Editing an antibody against RBM26

An arginine in a loop of human RNA-binding protein 26 (RBM26) lay at the centre of the site covered by this antibody Fv. All structures and binding effects described here were computed, not measured.

Target sequence: TKLELRKVPPELNNISKLNEHFSRFGTLVNLQVAYNGDPEGALIQFATYEEAKKAISSTEAVLNNRFIKVYWHRE

Starting antibody: VH: QVQLQESGAGLVKPSETLSLTCGVAGGSFSGYYWSWIRQPPGKGLEWIGEIYHSGSTNYNPSLKSRVTISVDTSKSQFSLKLSSVTAADTAVYYCARGGYSYFPDWGYFDYWGQGTLVTVSS VL: DIQMTQSPSILSASVGDRVTITCRASQSISSWLAWYQQKPGKAPTLVIYDASSLESGVPSRFSGTESGTEFTLTISSLQPDDFATYYCQQYDSYPLTFGQGTKLEIK

Structure prediction before any mutation:
Amino acid sequence: TKLELRKVPPELNNISKLNEHFSRFGTLVNLQVAYNGDPEGALIQFATYEEAKKAISSTEAVLNNRFIKVYWHRE
Amino acid sequence: QVQLQESGAGLVKPSETLSLTCGVAGGSFSGYYWSWIRQPPGKGLEWIGEIYHSGSTNYNPSLKSRVTISVDTSKSQFSLKLSSVTAADTAVYYCARGGYSYFPDWGYFDYWGQGTLVTVSS
Amino acid sequence: DIQMTQSPSILSASVGDRVTITCRASQSISSWLAWYQQKPGKAPTLVIYDASSLESGVPSRFSGTESGTEFTLTISSLQPDDFATYYCQQYDSYPLTFGQGTKLEIK
Repeated sequence: TKLELRKVPPELNNISKLNEHFSRFGTLVNLQVAYNGDPEGALIQFATYEEAKKAISSTEAVLNNRFIKVYWHRE
Repeated sequence: QVQLQESGAGLVKPSETLSLTCGVAGGSFSGYYWSWIRQPPGKGLEWIGEIYHSGSTNYNPSLKSRVTISVDTSKSQFSLKLSSVTAADTAVYYCARGGYSYFPDWGYFDYWGQGTLVTVSS
Repeated sequence: DIQMTQSPSILSASVGDRVTITCRASQSISSWLAWYQQKPGKAPTLVIYDASSLESGVPSRFSGTESGTEFTLTISSLQPDDFATYYCQQYDSYPLTFGQGTKLEIK
């Protein structure tokens, strides 16, 4: 249910911006910016797997920046 | 097989607006990112900006205050307006295809128009 | 902005030579780099994408390699058709930026 973002421009890597984009796919239960010490990283957790799958499968550019990368989070 | 063609006035007066249109033929318009790129005579290439078929744009910050890129998907066309031009805006202007939403790592330009020289002169 | 610095600016070579053109990024760009060839009066044409992948229709004498932030275009045996200006371009982040170009001329 967790997605990991990489290459988020630091000026856009904030809770408000990420919530605005990702809440369109479902209910967010956790959102961490600068994840794991990476100023360009973030963690997004949805309430359900189906919501997370919808988000990662979307062709819609994250924060209008198609170079932001979205991965399934590994423990 | 994808063909892009620039059109518009080749001579623009200082302080006025440069306006160009790119027609796209021979392929799908939807799902792709479309860019304007310019090259002053004898100099290198500068990316101006891009547009997605939804109308979403990203502009080079160096030009953002003067640039508008628009799309008309029904005509498979996109356009450039660059306001308040000076002699420094004299360049060959290219339109190009530079991305596809299903392949987010695609940011290179695989098809280019032939280019059109726009001269800014009194 | 990510600056792309090409070297040399001008390269003189003979048919049959092995030539190498270098492009250095001001920060890490992963493999998100393309090389273009441009002949006078013509639009650029794509040669290499993703640092090392050869575009369809491009002769196998062209190759691309990377090491850290340094990217190299190599022509293994220069042909008359290869005299042109070459540009690198990064697509790791906005704005998309090009190197200043390397003019490859006949010696």

Numbering runs sequentially along each chain. HC and LC mark the antibody's heavy and light chains, and residues without either label belong to the target.

At the start, target R66 rested against HC Y33, formed a salt bridge with HC E50 and hydrogen-bonded to the backbones of HC G98 and HC W106. HC T57 and HC N58 held N64, while LC Y94 and LC L96 covered F67.

Round 1 combined HC G98L/D105S with LC S30Y. The glycine's backbone had bonded to R66, the aspartate had paired with K69, and the serine had no steady partner. Checked in silico, this looked like a large downgrade, and no reliable pose emerged. Crowding near R66 or the loss of an acid beside K69 may have contributed.

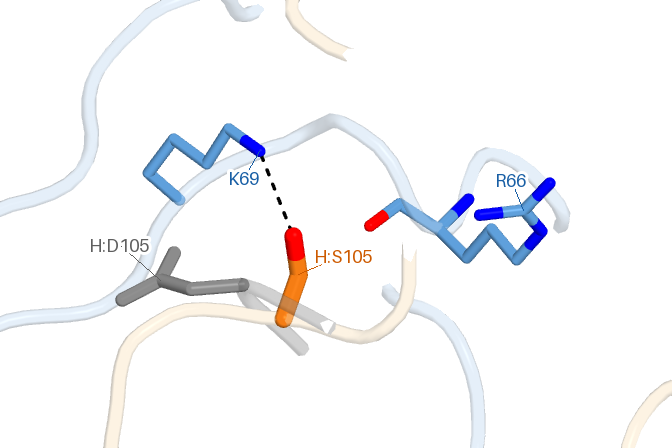
HC D105S near R66 and K69, with the old antibody overlaid on the new pose, the old side chain gray, the new one orange and target residues blue. Here and below, any dashes link polar atoms that lie close in one sampled model; the description keeps to bonds found in a majority of the models.

Round 2 tried HC G98E/D105S, again changing the partners of R66 and K69. For the complex, this was predicted to be a strongly affinity-reducing change, with no dependable pose. An acid might seem to suit arginine, but a glycine site may lack room for one.

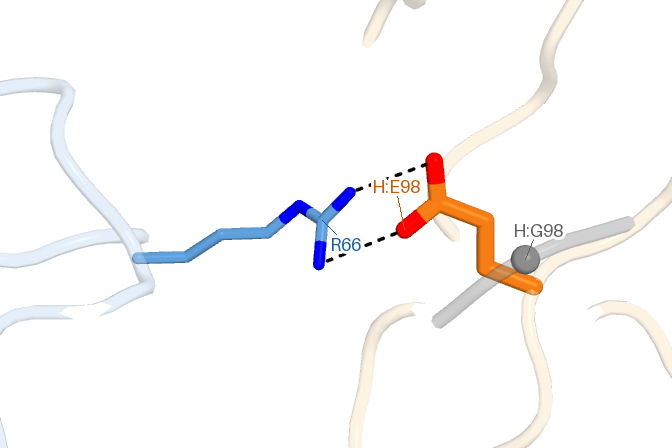
HC G98E near R66, with the old antibody overlaid on the new pose.

Round 3 made HC G99Y/D105E in CDR-H3, replacing a glycine that grazed R66 and lengthening the acid paired with K69. Against the running best, still the starting antibody, it lost heavily on predicted affinity. The variant could not be placed with confidence, perhaps because tyrosine disturbed the loop around R66.

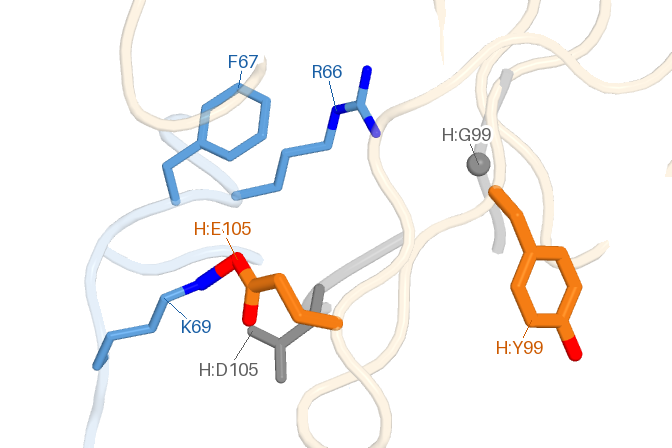
HC G99Y/D105E with R66, F67 and K69.

Round 4 joined HC D105E, opposite K69, to LC S93R in CDR-L3, where serine had only brushed F67. This variant was modelled as a better binder than the running best, and both edits were carried forward. The glutamate kept the K69 salt bridge, and the arginine formed a new one with E40, the likely source of the gain. In hindsight, HC G99Y became the main suspect in round 3.

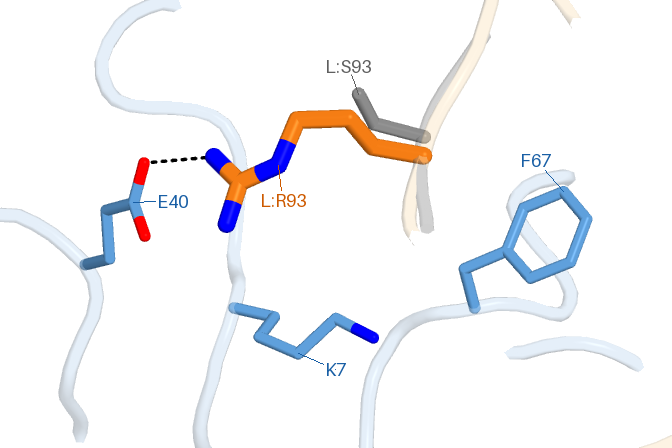
LC S93R with K7, E40 and F67.

Round 5 introduced HC G31R/Y100F/F103Y/Y108W, all at positions without steady target contact. Following these edits, the complex showed essentially unchanged predicted binding, and they were set aside. The new CDR-H1 arginine skimmed T59 and LC Y91 settled against F67, but the exchanged aromatics stayed off the target.

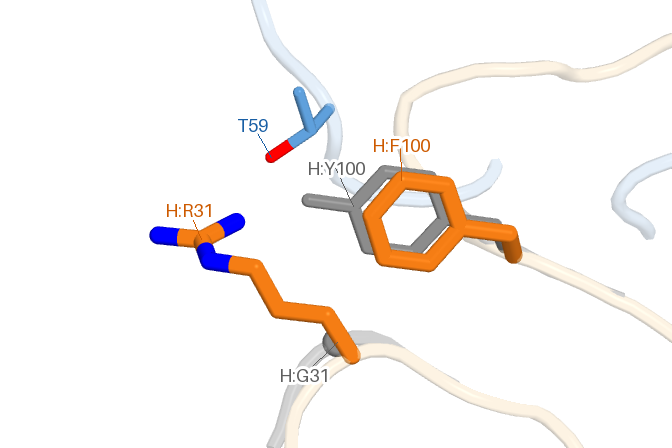
HC G31R/Y100F with T59.

Round 6 tested HC Y102S/F103Y. The tyrosine had leaned on T59, while the phenylalanine had no regular partner. In silico, the pair looked like a wash and was not kept. The serine lost T59, the HC G98 bond to R66 and the K69 bridge disappeared, and HC P104 engaged R66, possibly in compensation.

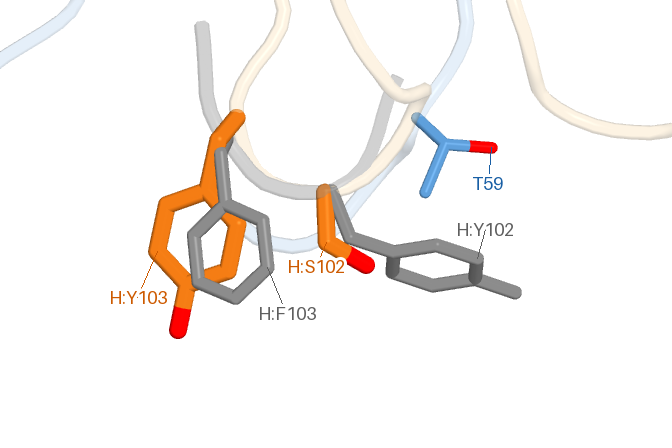
HC Y102S/F103Y with T59.

Round 7 paired HC Y100F with LC S30D in CDR-L1, and neither old residue had steadily touched the target. The computed change was affinity-neutral, so the running best stood. LC D30 formed a salt bridge with K7, but LC D92 lost its backbone bond to that lysine and HC E105 released K69, suggesting an even trade.

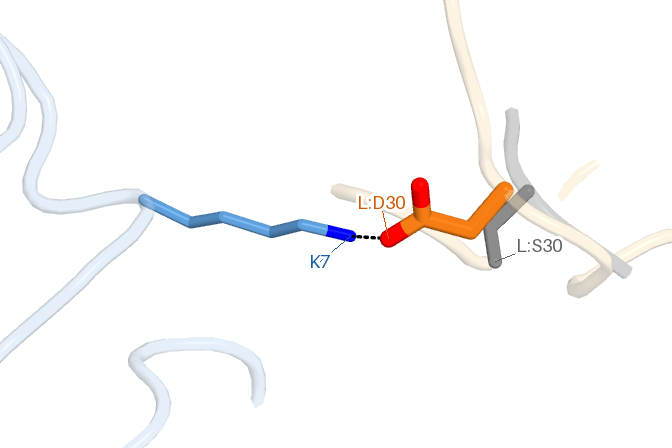
LC S30D with K7.

Round 8 made the single edit LC R93Y, replacing the arginine paired with E40. Against the running best, it lost on predicted affinity. Tyrosine still hydrogen-bonded to E40, while contacts around K7 and F67 shifted and the K69 bridge opened. A neutral donor was probably a poor substitute for a positive charge facing this acid.

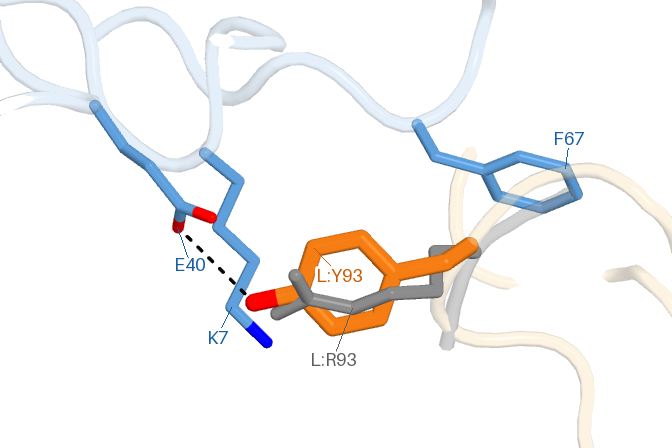
LC R93Y with K7, E40 and F67.

Round 9 combined HC F103Y with LC S30D, both at positions lacking a stable contact. The variant was predicted to be a better binder than the running best and replaced it. LC D30 again bridged to K7, with the same losses as in round 7, and HC Y103 stayed clear of the target. The contacts did not explain why this pairing fared better.

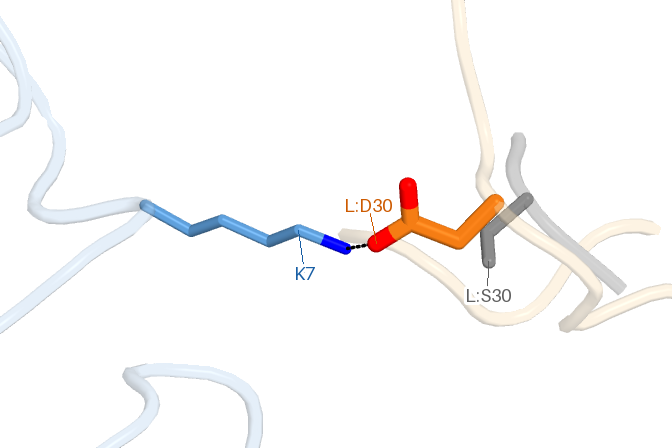
LC S30D beside K7.

Round 10 tried HC G99P/Y100F/S101F. The glycine had lightly touched R66 and the serine T59, while the tyrosine had no steady partner. Following these edits, the modelled complex showed impaired binding. Proline packed against R66, HC F101 packed against T59, and other contacts formed nearby. However, HC G98 and HC W106 lost their backbone bonds to R66 and HC Y102 left T59, losses that the new packing apparently could not repay.

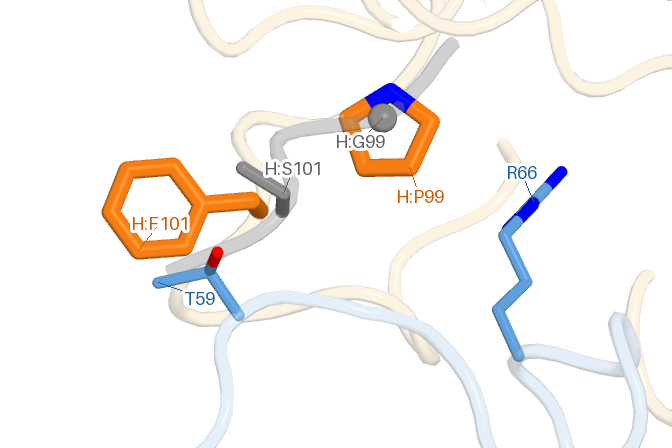
HC G99P/S101F with T59 and R66.

Round 11 made HC Y100F/W106T, changing the uninvolved tyrosine and the tryptophan whose backbone held R66. Checked computationally, it looked like a slight downgrade. Threonine hardly reached R66 and the HC G98 bond was lost, though HC P104 took up contact with the arginine. The tryptophan may have helped position the loop's backbone.

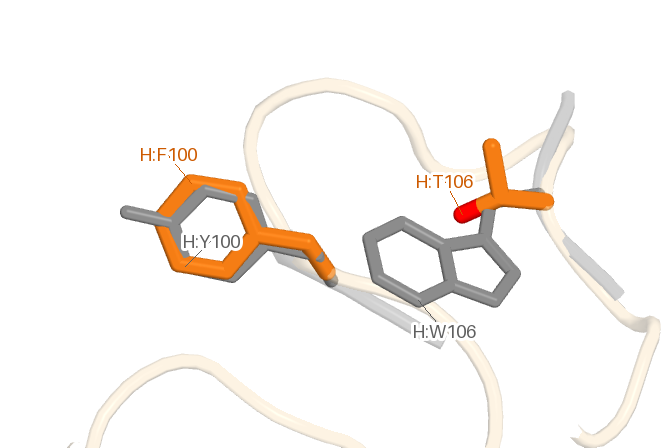
HC Y100F/W106T, with no target residue close enough to draw.

Round 12 tested LC D92V alone, removing an aspartate that both packed against K7 and paired with its charge. This was computed to be an affinity-reducing change. Valine kept the packing without the salt bridge, so the charge probably mattered, although R66 also switched its backbone partner from HC G98 to HC P104.

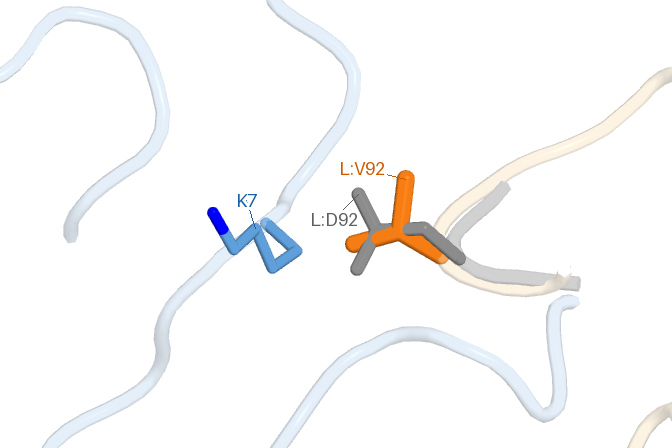
LC D92V with K7.

Round 13 made HC Y108W, at a CDR-H3 position with no lasting target contact. Against the running best, it won on predicted affinity and was kept. Tryptophan made no steady contact either, leaving the gain unexplained. The larger ring may have supported the loop, though no benefit had shown among the combined edits of round 5.

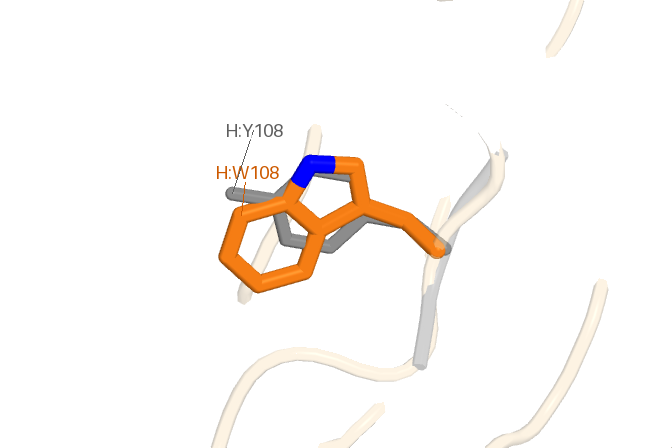
HC Y108W, with no target residue near enough to show.

Round 14 joined HC P104T/W106T to LC D50K. The proline had grazed R66 and K69, the tryptophan's backbone had bonded to R66, and the CDR-L2 aspartate had no steady partner. The variant was modelled as a far worse binder than the running best. HC T104 met V70, HC T106 bonded to R66, and CDR-H1 gained contacts with T59 and A61. Yet HC G98 released R66, HC Y102 left T59 and LC D30 lost K7, suggesting a costly rearrangement.

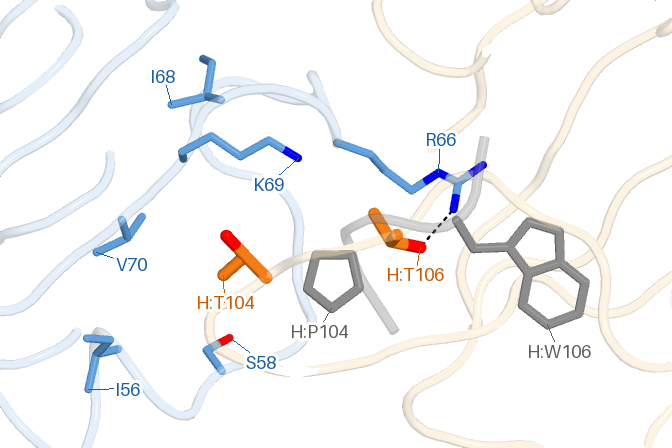
HC P104T/W106T with target residues including R66, K69 and V70.

Round 15 tried HC G98S/Y100F/P104T, replacing the glycine bonded to R66, the noncontacting tyrosine and the proline that brushed R66 and K69. Following these edits, the complex showed impaired predicted binding. Serine hydrogen-bonded to R66 in place of the glycine's backbone, and the other new residues made no steady contact. Even a small side chain may have been unwelcome at HC 98, though no round isolated that edit.

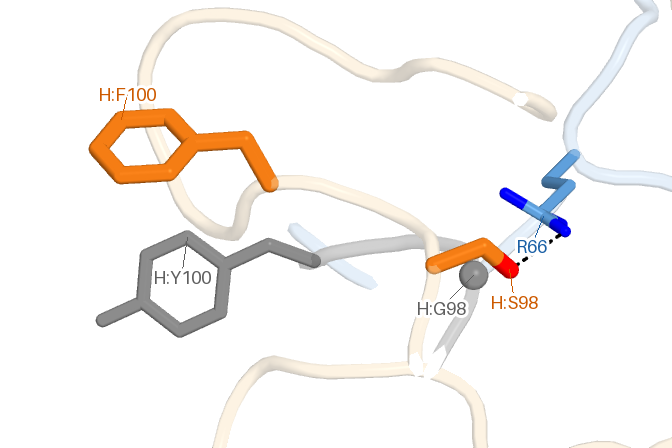
HC G98S/Y100F with R66.

The best design overall came from round 13 and carried HC F103Y/D105E/Y108W with LC S30D/S93R. It was predicted to bind far better than the start, with moderate confidence in its modelled interface.

Final antibody: VH: QVQLQESGAGLVKPSETLSLTCGVAGGSFSGYYWSWIRQPPGKGLEWIGEIYHSGSTNYNPSLKSRVTISVDTSKSQFSLKLSSVTAADTAVYYCARGGYSYYPEWGWFDYWGQGTLVTVSS VL: DIQMTQSPSILSASVGDRVTITCRASQSIDSWLAWYQQKPGKAPTLVIYDASSLESGVPSRFSGTESGTEFTLTISSLQPDDFATYYCQQYDRYPLTFGQGTKLEIK

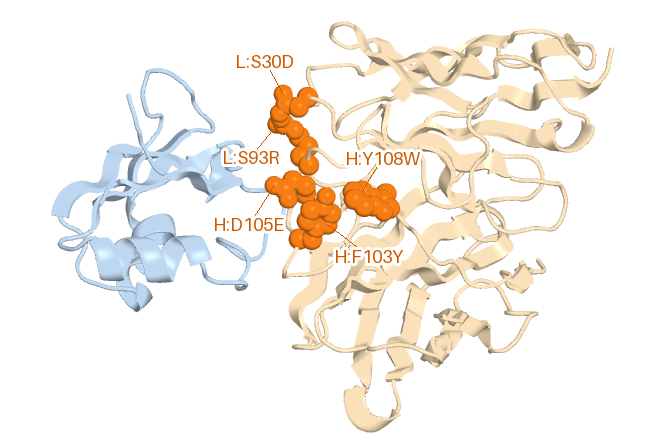
The final complex, with RBM26 pale blue, the antibody pale orange and the side chains changed from the start as orange spheres.

The predictions favored preserving the pocket around R66: an aromatic at HC 33, an acid at HC 50, glycines at HC 98 and HC 99, and probably tryptophan at HC 106. The best design also held N64 through HC T57 and HC N58, and covered F67 with aromatic or aliphatic side chains at LC 91, LC 94 and LC 96. Like HC 33 and HC 50, these positions were never varied.

Around that core, the predictions favored complementary charges, with arginine at LC 93 for E40 and acids at LC 92 and, less certainly, LC 30 for K7. Tryptophan was preferred at HC 108, while the K69 bridge appeared dispensable. The changes to avoid were neutralizing LC 92 or LC 93, adding side chains at the CDR-H3 glycines next to R66, and gaining packing at the expense of the original backbone bonds to that arginine.